Biochemist: What are the two sequences?

Structural biologist: The target is an HTH iclR-type domain-containing protein from Thermoprotei: MDLDEDHKAILDVLSKYGELNITRIVRYTGLHFRTVTRKLKDLVVNGYVEERRYGRLRLYRIKGKPWGYEMFSP

The starting binder is a nanobody, numbered sequentially rather than by an antibody scheme: QVQLVESGGGLVQAGGSLRLSCVVSGSNFDLYYKGWYRQAPGKQRELVAAISLSGITKYVDSVKGRFTISKDNAKKTVYLQMNSLKPEDTADYFCNLKNIFDPRDEVWGQGTQVTVSS

The two are predicted to dock like this:
């Protein structure tokens, strides 16, 4: 899939903060809740993001290798 | 395969400015974090500036307010605008790409030398 600016913003915050719920993704990206929900679904379906469930709580993280916190380290 | 070509280095007097460019080929430019690193003789390579997928930037303290990293996605190019240059900025400057999904997919350029005379 082609990634748009909303996808990139979500990937950036997941890379920075690790595993987040939708409410925190909305807060950190500044995107509307409906947009985050739609774009996260795109990212999960296309294998960029994994959804993990802890009871009723849904958490999201970048699929695969650990996220890029160290990518900005000196 | 991914290739990086840096340009824009050279000799400049203290207080001057330079703009470095890093042209990227053979990649999905959007899926990489981009950065500039530098290495002075006898010193370890250090991060200078980085820019995220959506344009969030980070700088080492010694260059804040003087250097600006930017990107042009259409041209697959990363820039480093260096203002108010000091002799201590003298180093070999390297462009770096890091894949957000696979940190082993990391690419370095050959470097461009910046020399700041007093």
């Amino acid at each position: 899939m082609d990634l748009d600016e909303d996808h990139k913003a979500i990937l950036d915050v997941l890379s920075k903060y690790g595993e987040l719920n939708i409410t925190r993704i909305v807060r950190y990206t500044g995107l509307h809740f409906r947009t985050v929900t739609r774009k996260l679904k795109d990212l999960v379906v296309n294998g960029y993001v994994e959804e993990r469930r802890y009871g009723r709580l849904r958490l999201y993280r970048i699929k695969g290798k650990p996220w890029g916190y160290e990518m900005f380290s000196p | 395969q991914v290739q990086l070509v840096e340009s824009g280095g050279g000799l400049v007097q203290a207080g001057g400015s330079l703009r470095l460019s890093c042209v990227v080929s053979g990649s999905n430019f959007d899926l990489y974090y981009k950065g500039w690193y530098r290495q002075a003789p006898g010193k370890q390579r250090e991060l200078v500036a980085a820019i995220s997928l959506s344009g969030i930037t980070k700088y080492v303290d010694s260059v804040k307010g003087r250097f600006t990293i930017s990107k042009d996605n259409a041209k697959k190019t990363v820039y480093l605008q260096m203002n108010s240059l000091k002799p201590e900025d003298t180093a070999d400057y390297f462009c770096n790409l890091k894949n957000i999904f696979d940190p082993r997919d990391e690419v370095w350029g050959q470097g461009t030398q910046v020399t700041v005379s007093s």

Biochemist: Where does it sit?

Structural biologist: Its CDR1 and CDR2 loops meet a target helix bearing K8, A9, L11, D12 and S15. CDR3 reaches target L11, Y48 and I62, and all three loops touch target M71 or F72. All structures and binding outcomes here come from computation, not measurement.

Biochemist: What does L53F/S54V do in CDR2?

Structural biologist: Binder L53 rests against target K8 and L11, and S54 against K8 and A9. Both hydrogen-bond to target D12 through the backbone, and the serine adds a side-chain bond. The predicted effect is strongly negative, with no reliable placement of the mutant. Losing the hydroxyl or crowding the helix could each be responsible.

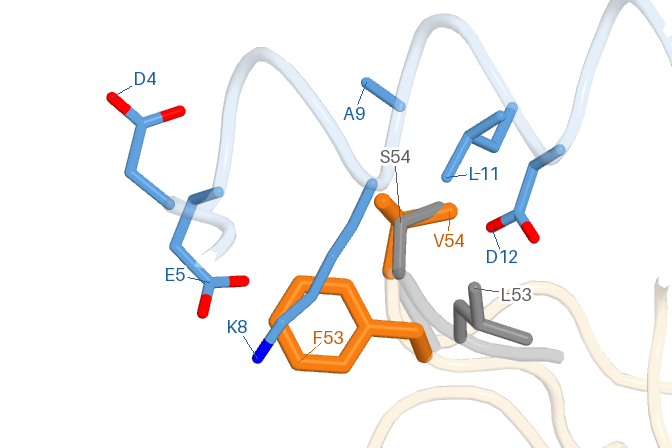
L53F/S54V on the earlier pose near target K8, A9, L11 and D12, with old side chains gray, new ones orange and target residues blue. Dashes in these pictures mark polar contacts in a single prediction; the text follows the consensus of the predictions, so the two can differ.

Biochemist: How about S52I/P103V?

Structural biologist: Binder S52 in CDR2 also hydrogen-bonds to target D12, while P103 in CDR3 has no lasting contact. The predicted effect is negative, and the binding mode becomes uncertain. Isoleucine cannot donate a side-chain hydrogen bond to the carboxylate, though replacing proline may also disturb CDR3.

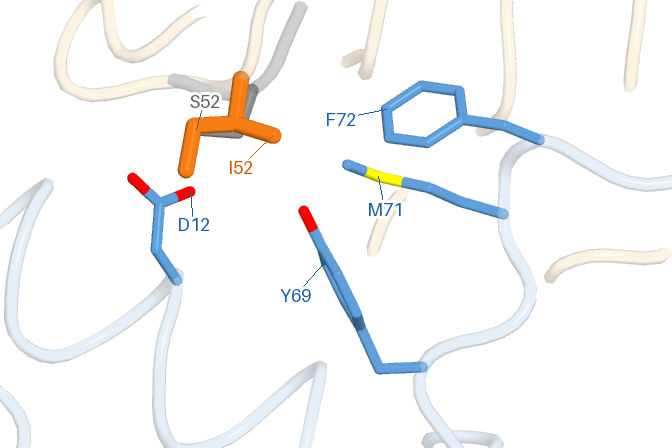
S52I with target D12, Y69, M71 and F72.

Biochemist: And two glycines, D30G/L53G?

Structural biologist: Binder D30 in CDR1 forms a salt bridge with target K8, the same lysine that L53 lies against. This pair has a large negative predicted effect and yields no convincing complex. Probably K8 loses both its charge partner and its nonpolar cover, and the loops may loosen.

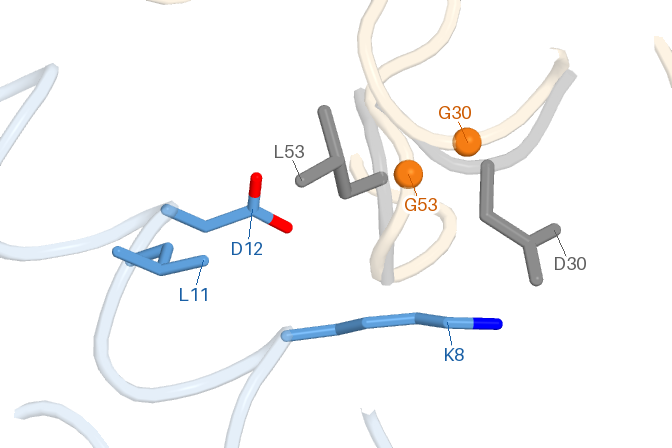
D30G/L53G on the earlier pose, with target K8, L11 and D12.

Biochemist: What happens with K98R/R104G in CDR3?

Structural biologist: Binder K98 leans on target M71, and R104 has no regular partner. The predicted effect is about neutral, so the starting design stays. R98 lies against target W67 and F72, and binder P103 reaches W67, but binder Y33 loses M71. These gains and losses may cancel.

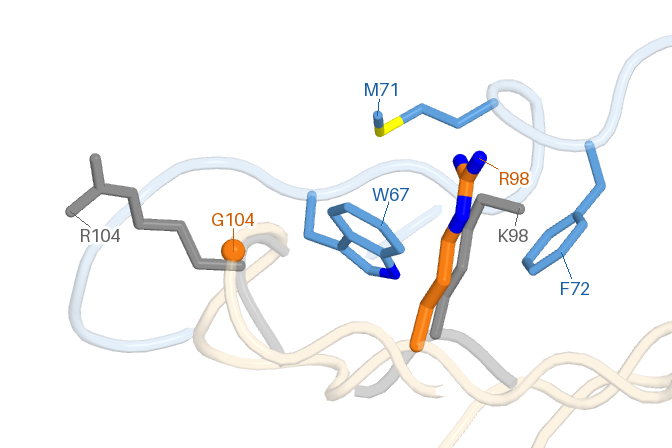
K98R/R104G beside target W67, M71 and F72.

Biochemist: What about I100L/D105V, in the same loop?

Structural biologist: Binder I100 touches target L11, while D105 makes no consistent contact. The predicted effect is positive, making this the best design so far. L100 spans target L11 and I62, although binder L31 loses target L3. Leucine branches farther from the backbone and may fit this nonpolar patch better. V105 finds no stable partner, but an indirect contribution remains possible.

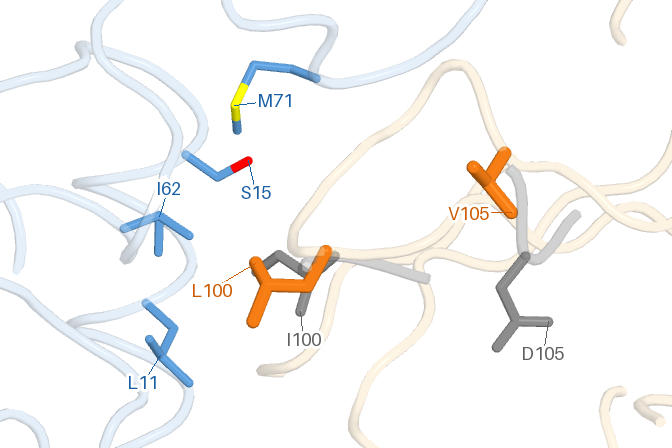
I100L/D105V with target L11, S15, I62 and M71.

Biochemist: On that background, what does Y33N/D102W do?

Structural biologist: Here binder Y33 in CDR1 hydrogen-bonds to target D12 and lies against S15 and F72. D102 in CDR3 has no persistent contact. The predicted effect is sharply negative, leaving no trustworthy pose. Asparagine probably cannot match tyrosine's reach and ring surface, though the bulky tryptophan could also interfere.

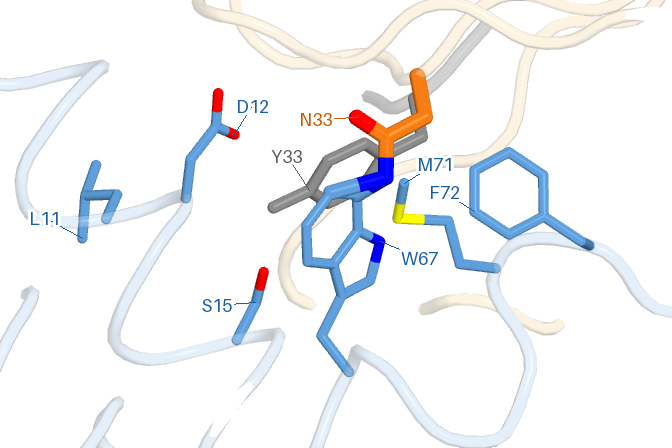
Y33N near target L11, D12, S15 and F72.

Biochemist: And L31W/P103Y?

Structural biologist: Binder L31 in CDR1 now touches target Y48, and P103 only grazes target K65. For this mutant the predicted effect is negative. Yet W31 meets target L3 and Y48, Y103 meets P66 and Y69, and binder F101 gains L11. The contacts do not explain the decline.

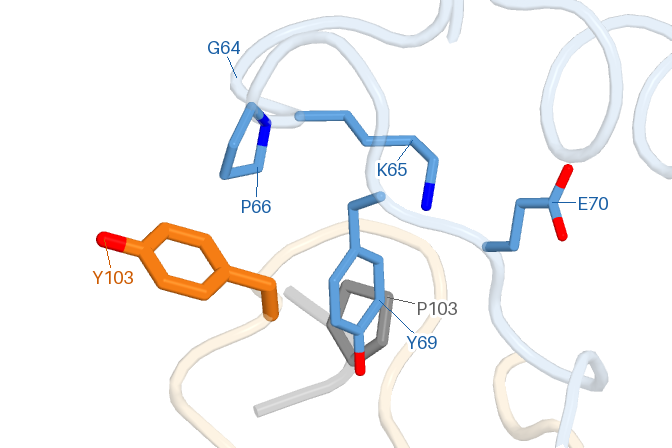
P103Y beside target K65, P66 and Y69.

Biochemist: How does S54G/L100Y fare?

Structural biologist: It replaces a binder serine bonded to target D12 and the leucine spanning target L11 and I62. The predicted effect is strongly negative, and no clear arrangement emerges. Glycine lacks the hydroxyl and tyrosine may overfill the patch, but their shares cannot be separated.

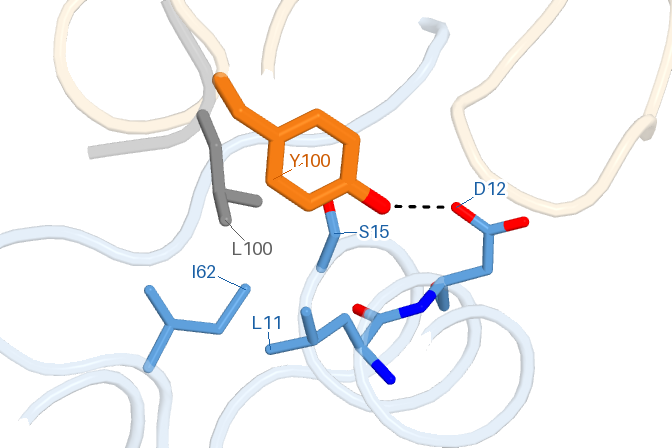
L100Y with target L11, D12, S15 and I62.

Biochemist: What about S54F alone?

Structural biologist: Binder S54 sits against target K8 and A9 and bonds to D12 through backbone and side chain. This one substitution has a large negative predicted effect, with no dependable pose. Valine, glycine and phenylalanine differ in size but all lack a hydroxyl, which suggests that the side-chain bond to D12 matters.

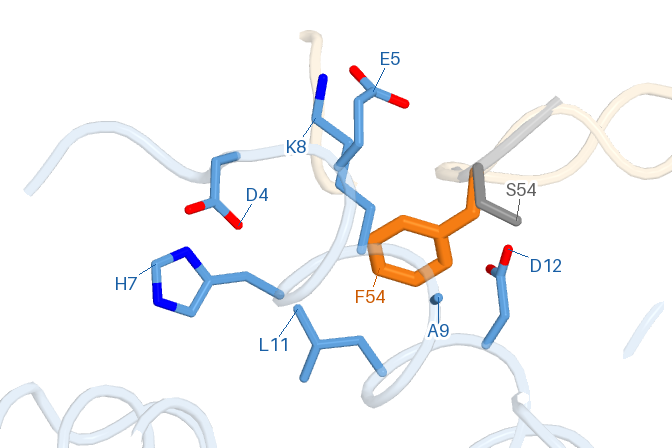
S54F on the earlier pose, near target K8, A9 and D12.

Biochemist: And K98R by itself?

Structural biologist: In the best design so far, binder K98 only brushes target S73. The predicted effect is positive, and R98 is carried forward with L100 and V105. It holds no consistent contact with the target, so the contacts leave this gain unexplained.

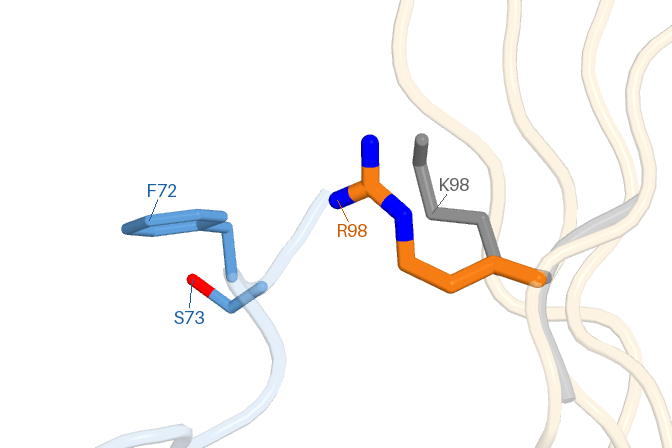
K98R near target F72 and S73.

Biochemist: What comes of L100I/D102N?

Structural biologist: Binder L100 still covers target L11 and I62, and D102 now touches target P66. The predicted effect is heavily negative. I100 keeps only L11, and N102 has no stable partner. Binder R98 gains target M71, but binder L53, P103 and R104 lose packing against D12, K65 and P66, respectively. Losing I62 fits a preference for leucine, though removing the aspartate's charge may also unsettle the loop.

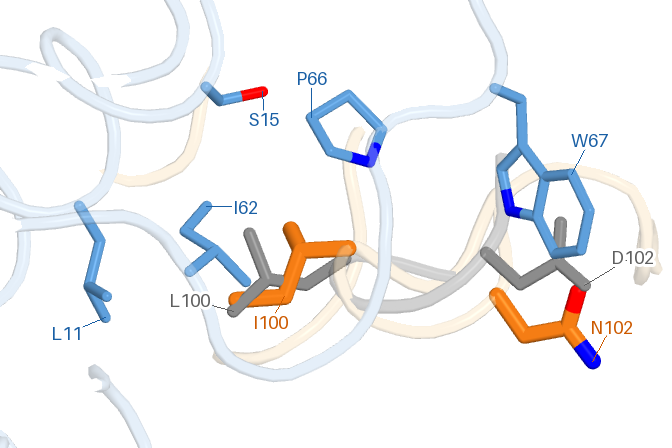
L100I/D102N with target L11, I62, P66 and W67.

Biochemist: What about Y33N/L100Y?

Structural biologist: Binder Y33 now hydrogen-bonds to target D12 and S15 and touches M71, while L100 lies on L11 and I62. The predicted effect is very negative, and the mutant has no well-defined position. Both substitutions appear in earlier mutants that fare badly, but neither is tested alone. Lost reach at 33 or excess bulk at 100 could explain it.

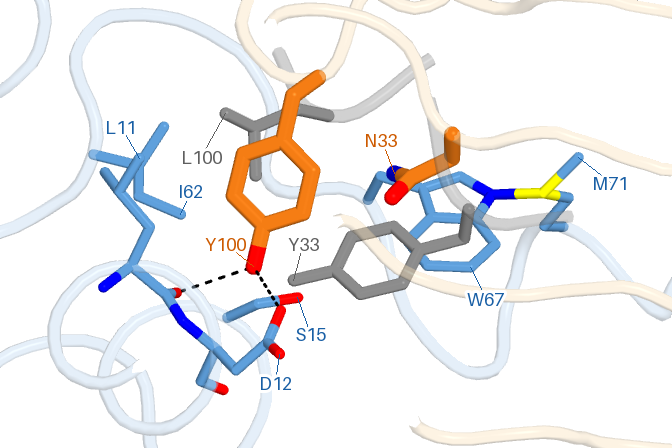
Y33N/L100Y among target L11, D12, S15, I62 and M71.

Biochemist: How does P103Y do alone?

Structural biologist: Binder P103 currently rests on target K65 and Y69. The predicted effect is negative. Y103 lies against target K65 and W67 and makes a backbone-to-backbone hydrogen bond with K65. Binder K58 gains contact with target F72, including a bond to its backbone, and R98 gains W67. However, binder D102 and R104 both lose target P66, so the loop may pay a price for accommodating the ring.

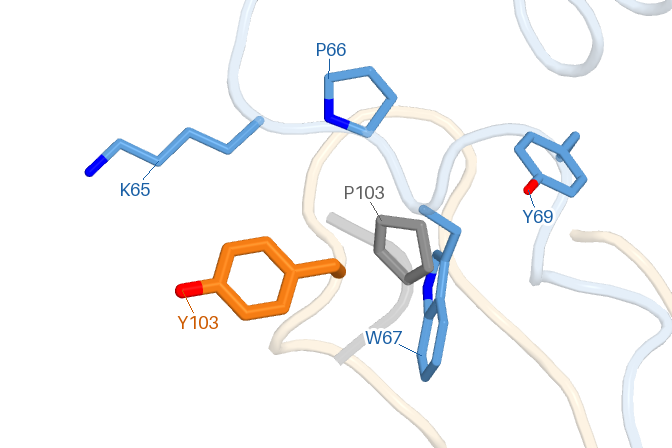
P103Y with target K65, P66, W67 and Y69.

Biochemist: And Y33R/S52V?

Structural biologist: Both original binder residues hydrogen-bond to target D12, and Y33 also engages S15 and M71. A strongly negative effect is predicted, without a credible complex. Arginine could in principle pair with D12, but like asparagine it lacks the aromatic ring. Valine, like isoleucine at 52, removes a hydroxyl. Either loss may be the cause.

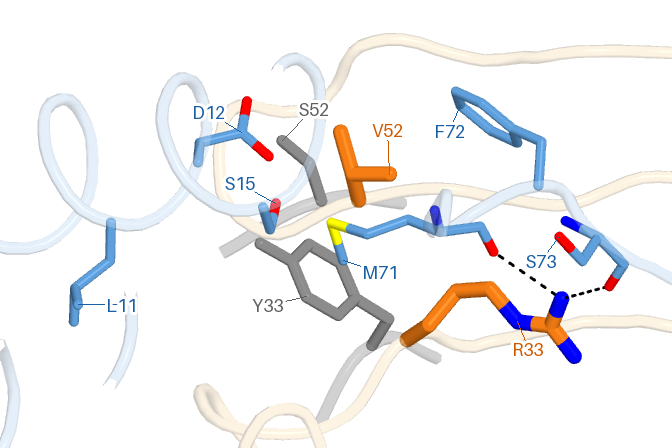
Y33R/S52V near target D12, S15, M71 and F72.

Biochemist: What does L53K/I56M do?

Structural biologist: Binder L53 nestles against target K8, L11 and D12, with its backbone bonded to D12. I56, also in CDR2, has no regular contact. The predicted effect is markedly negative, and the placement is unresolved. Lysine would bring positive charge beside K8. With the phenylalanine and glycine mutants, this suggests a medium-sized nonpolar side chain suits position 53, though each includes a second substitution.

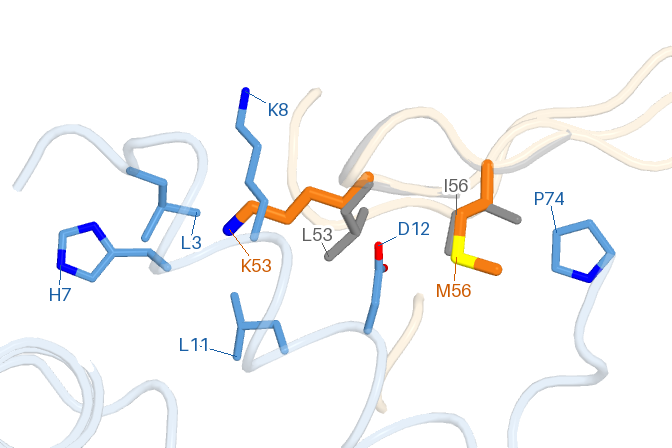
L53K/I56M on the earlier pose, with target K8, L11, D12 and P74.

Biochemist: What about P103Y/R104G?

Structural biologist: Binder P103 contacts target K65 and Y69, and R104 contacts P66 and Y69. The predicted effect is strongly positive, and both substitutions are kept. The pose shifts: Y103 hydrogen-bonds to target K65 and lies against K65 and W67, while G104 just skims W67. Binder Y33 trades packing on target S15 and M71 for D12 and G68, binder L31 regains L3, and D102 leaves P66.

Since P103Y alone is unfavorable on the same background, R104G makes the difference when tyrosine is present. Glycine may give the loop the freedom to seat the ring. Its earlier pairing with K98R is neutral, so the benefit seems to depend on context.

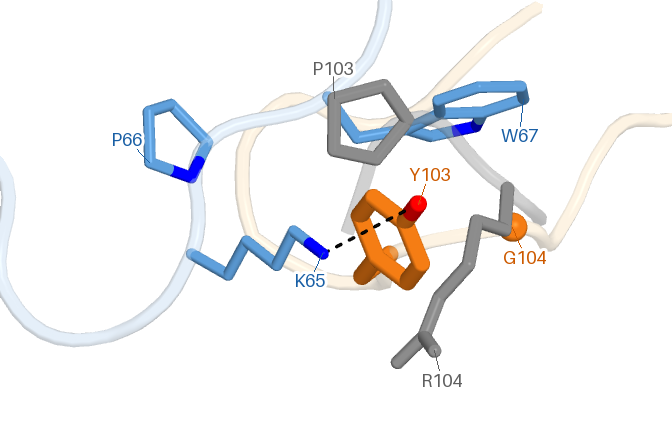
P103Y/R104G with target K65, P66 and W67, the old binder laid onto the new pose.

Biochemist: Which design is best overall?

Structural biologist: The one carrying K98R/I100L/P103Y/R104G/D105V, all in CDR3: QVQLVESGGGLVQAGGSLRLSCVVSGSNFDLYYKGWYRQAPGKQRELVAAISLSGITKYVDSVKGRFTISKDNAKKTVYLQMNSLKPEDTADYFCNLRNLFDYGVEVWGQGTQVTVSS

It is predicted to bind far better than the starting design, with a confidently modelled interface. Binder R98 now forms a salt bridge with target E70 and lies against W67, G68 and M71. The backbones of binder L100 and V105 both hydrogen-bond to target W67.

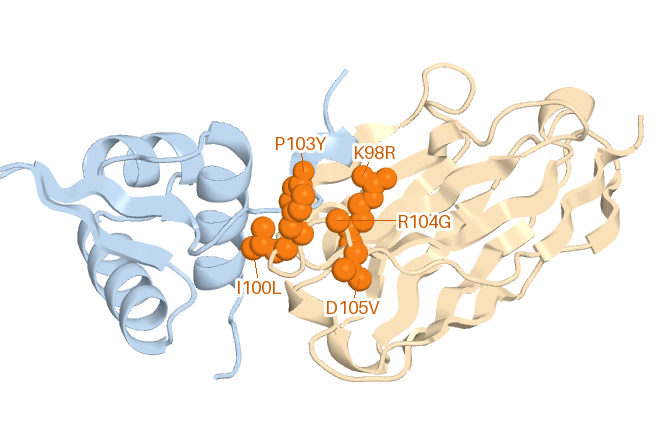
The whole final complex, target pale blue and binder pale orange, with side chains that differ from the start as orange spheres.

Biochemist: So what does this target want from a binder?

Structural biologist: The predictions favor hydrogen-bond donors around target D12: the hydroxyls of binder Y33, S52 and S54, and the backbone at 53 and 54. Beside target K8 they favor an acid at binder 30 and leucine at 53. The nonpolar patch of target L11, Y48 and I62 suits binder L100 and F101, although F101 is never varied. Along the target stretch from K65 to M71, they favor arginine at 98 and tyrosine at 103 paired with glycine at 104.

They argue against removing those hydroxyls, putting an aromatic ring at 54 or 100, replacing L53, or adding Y103 while R104 remains. Apart from S54F and P103Y, these cautions rest on paired substitutions, so the blame on any one residue is an inference.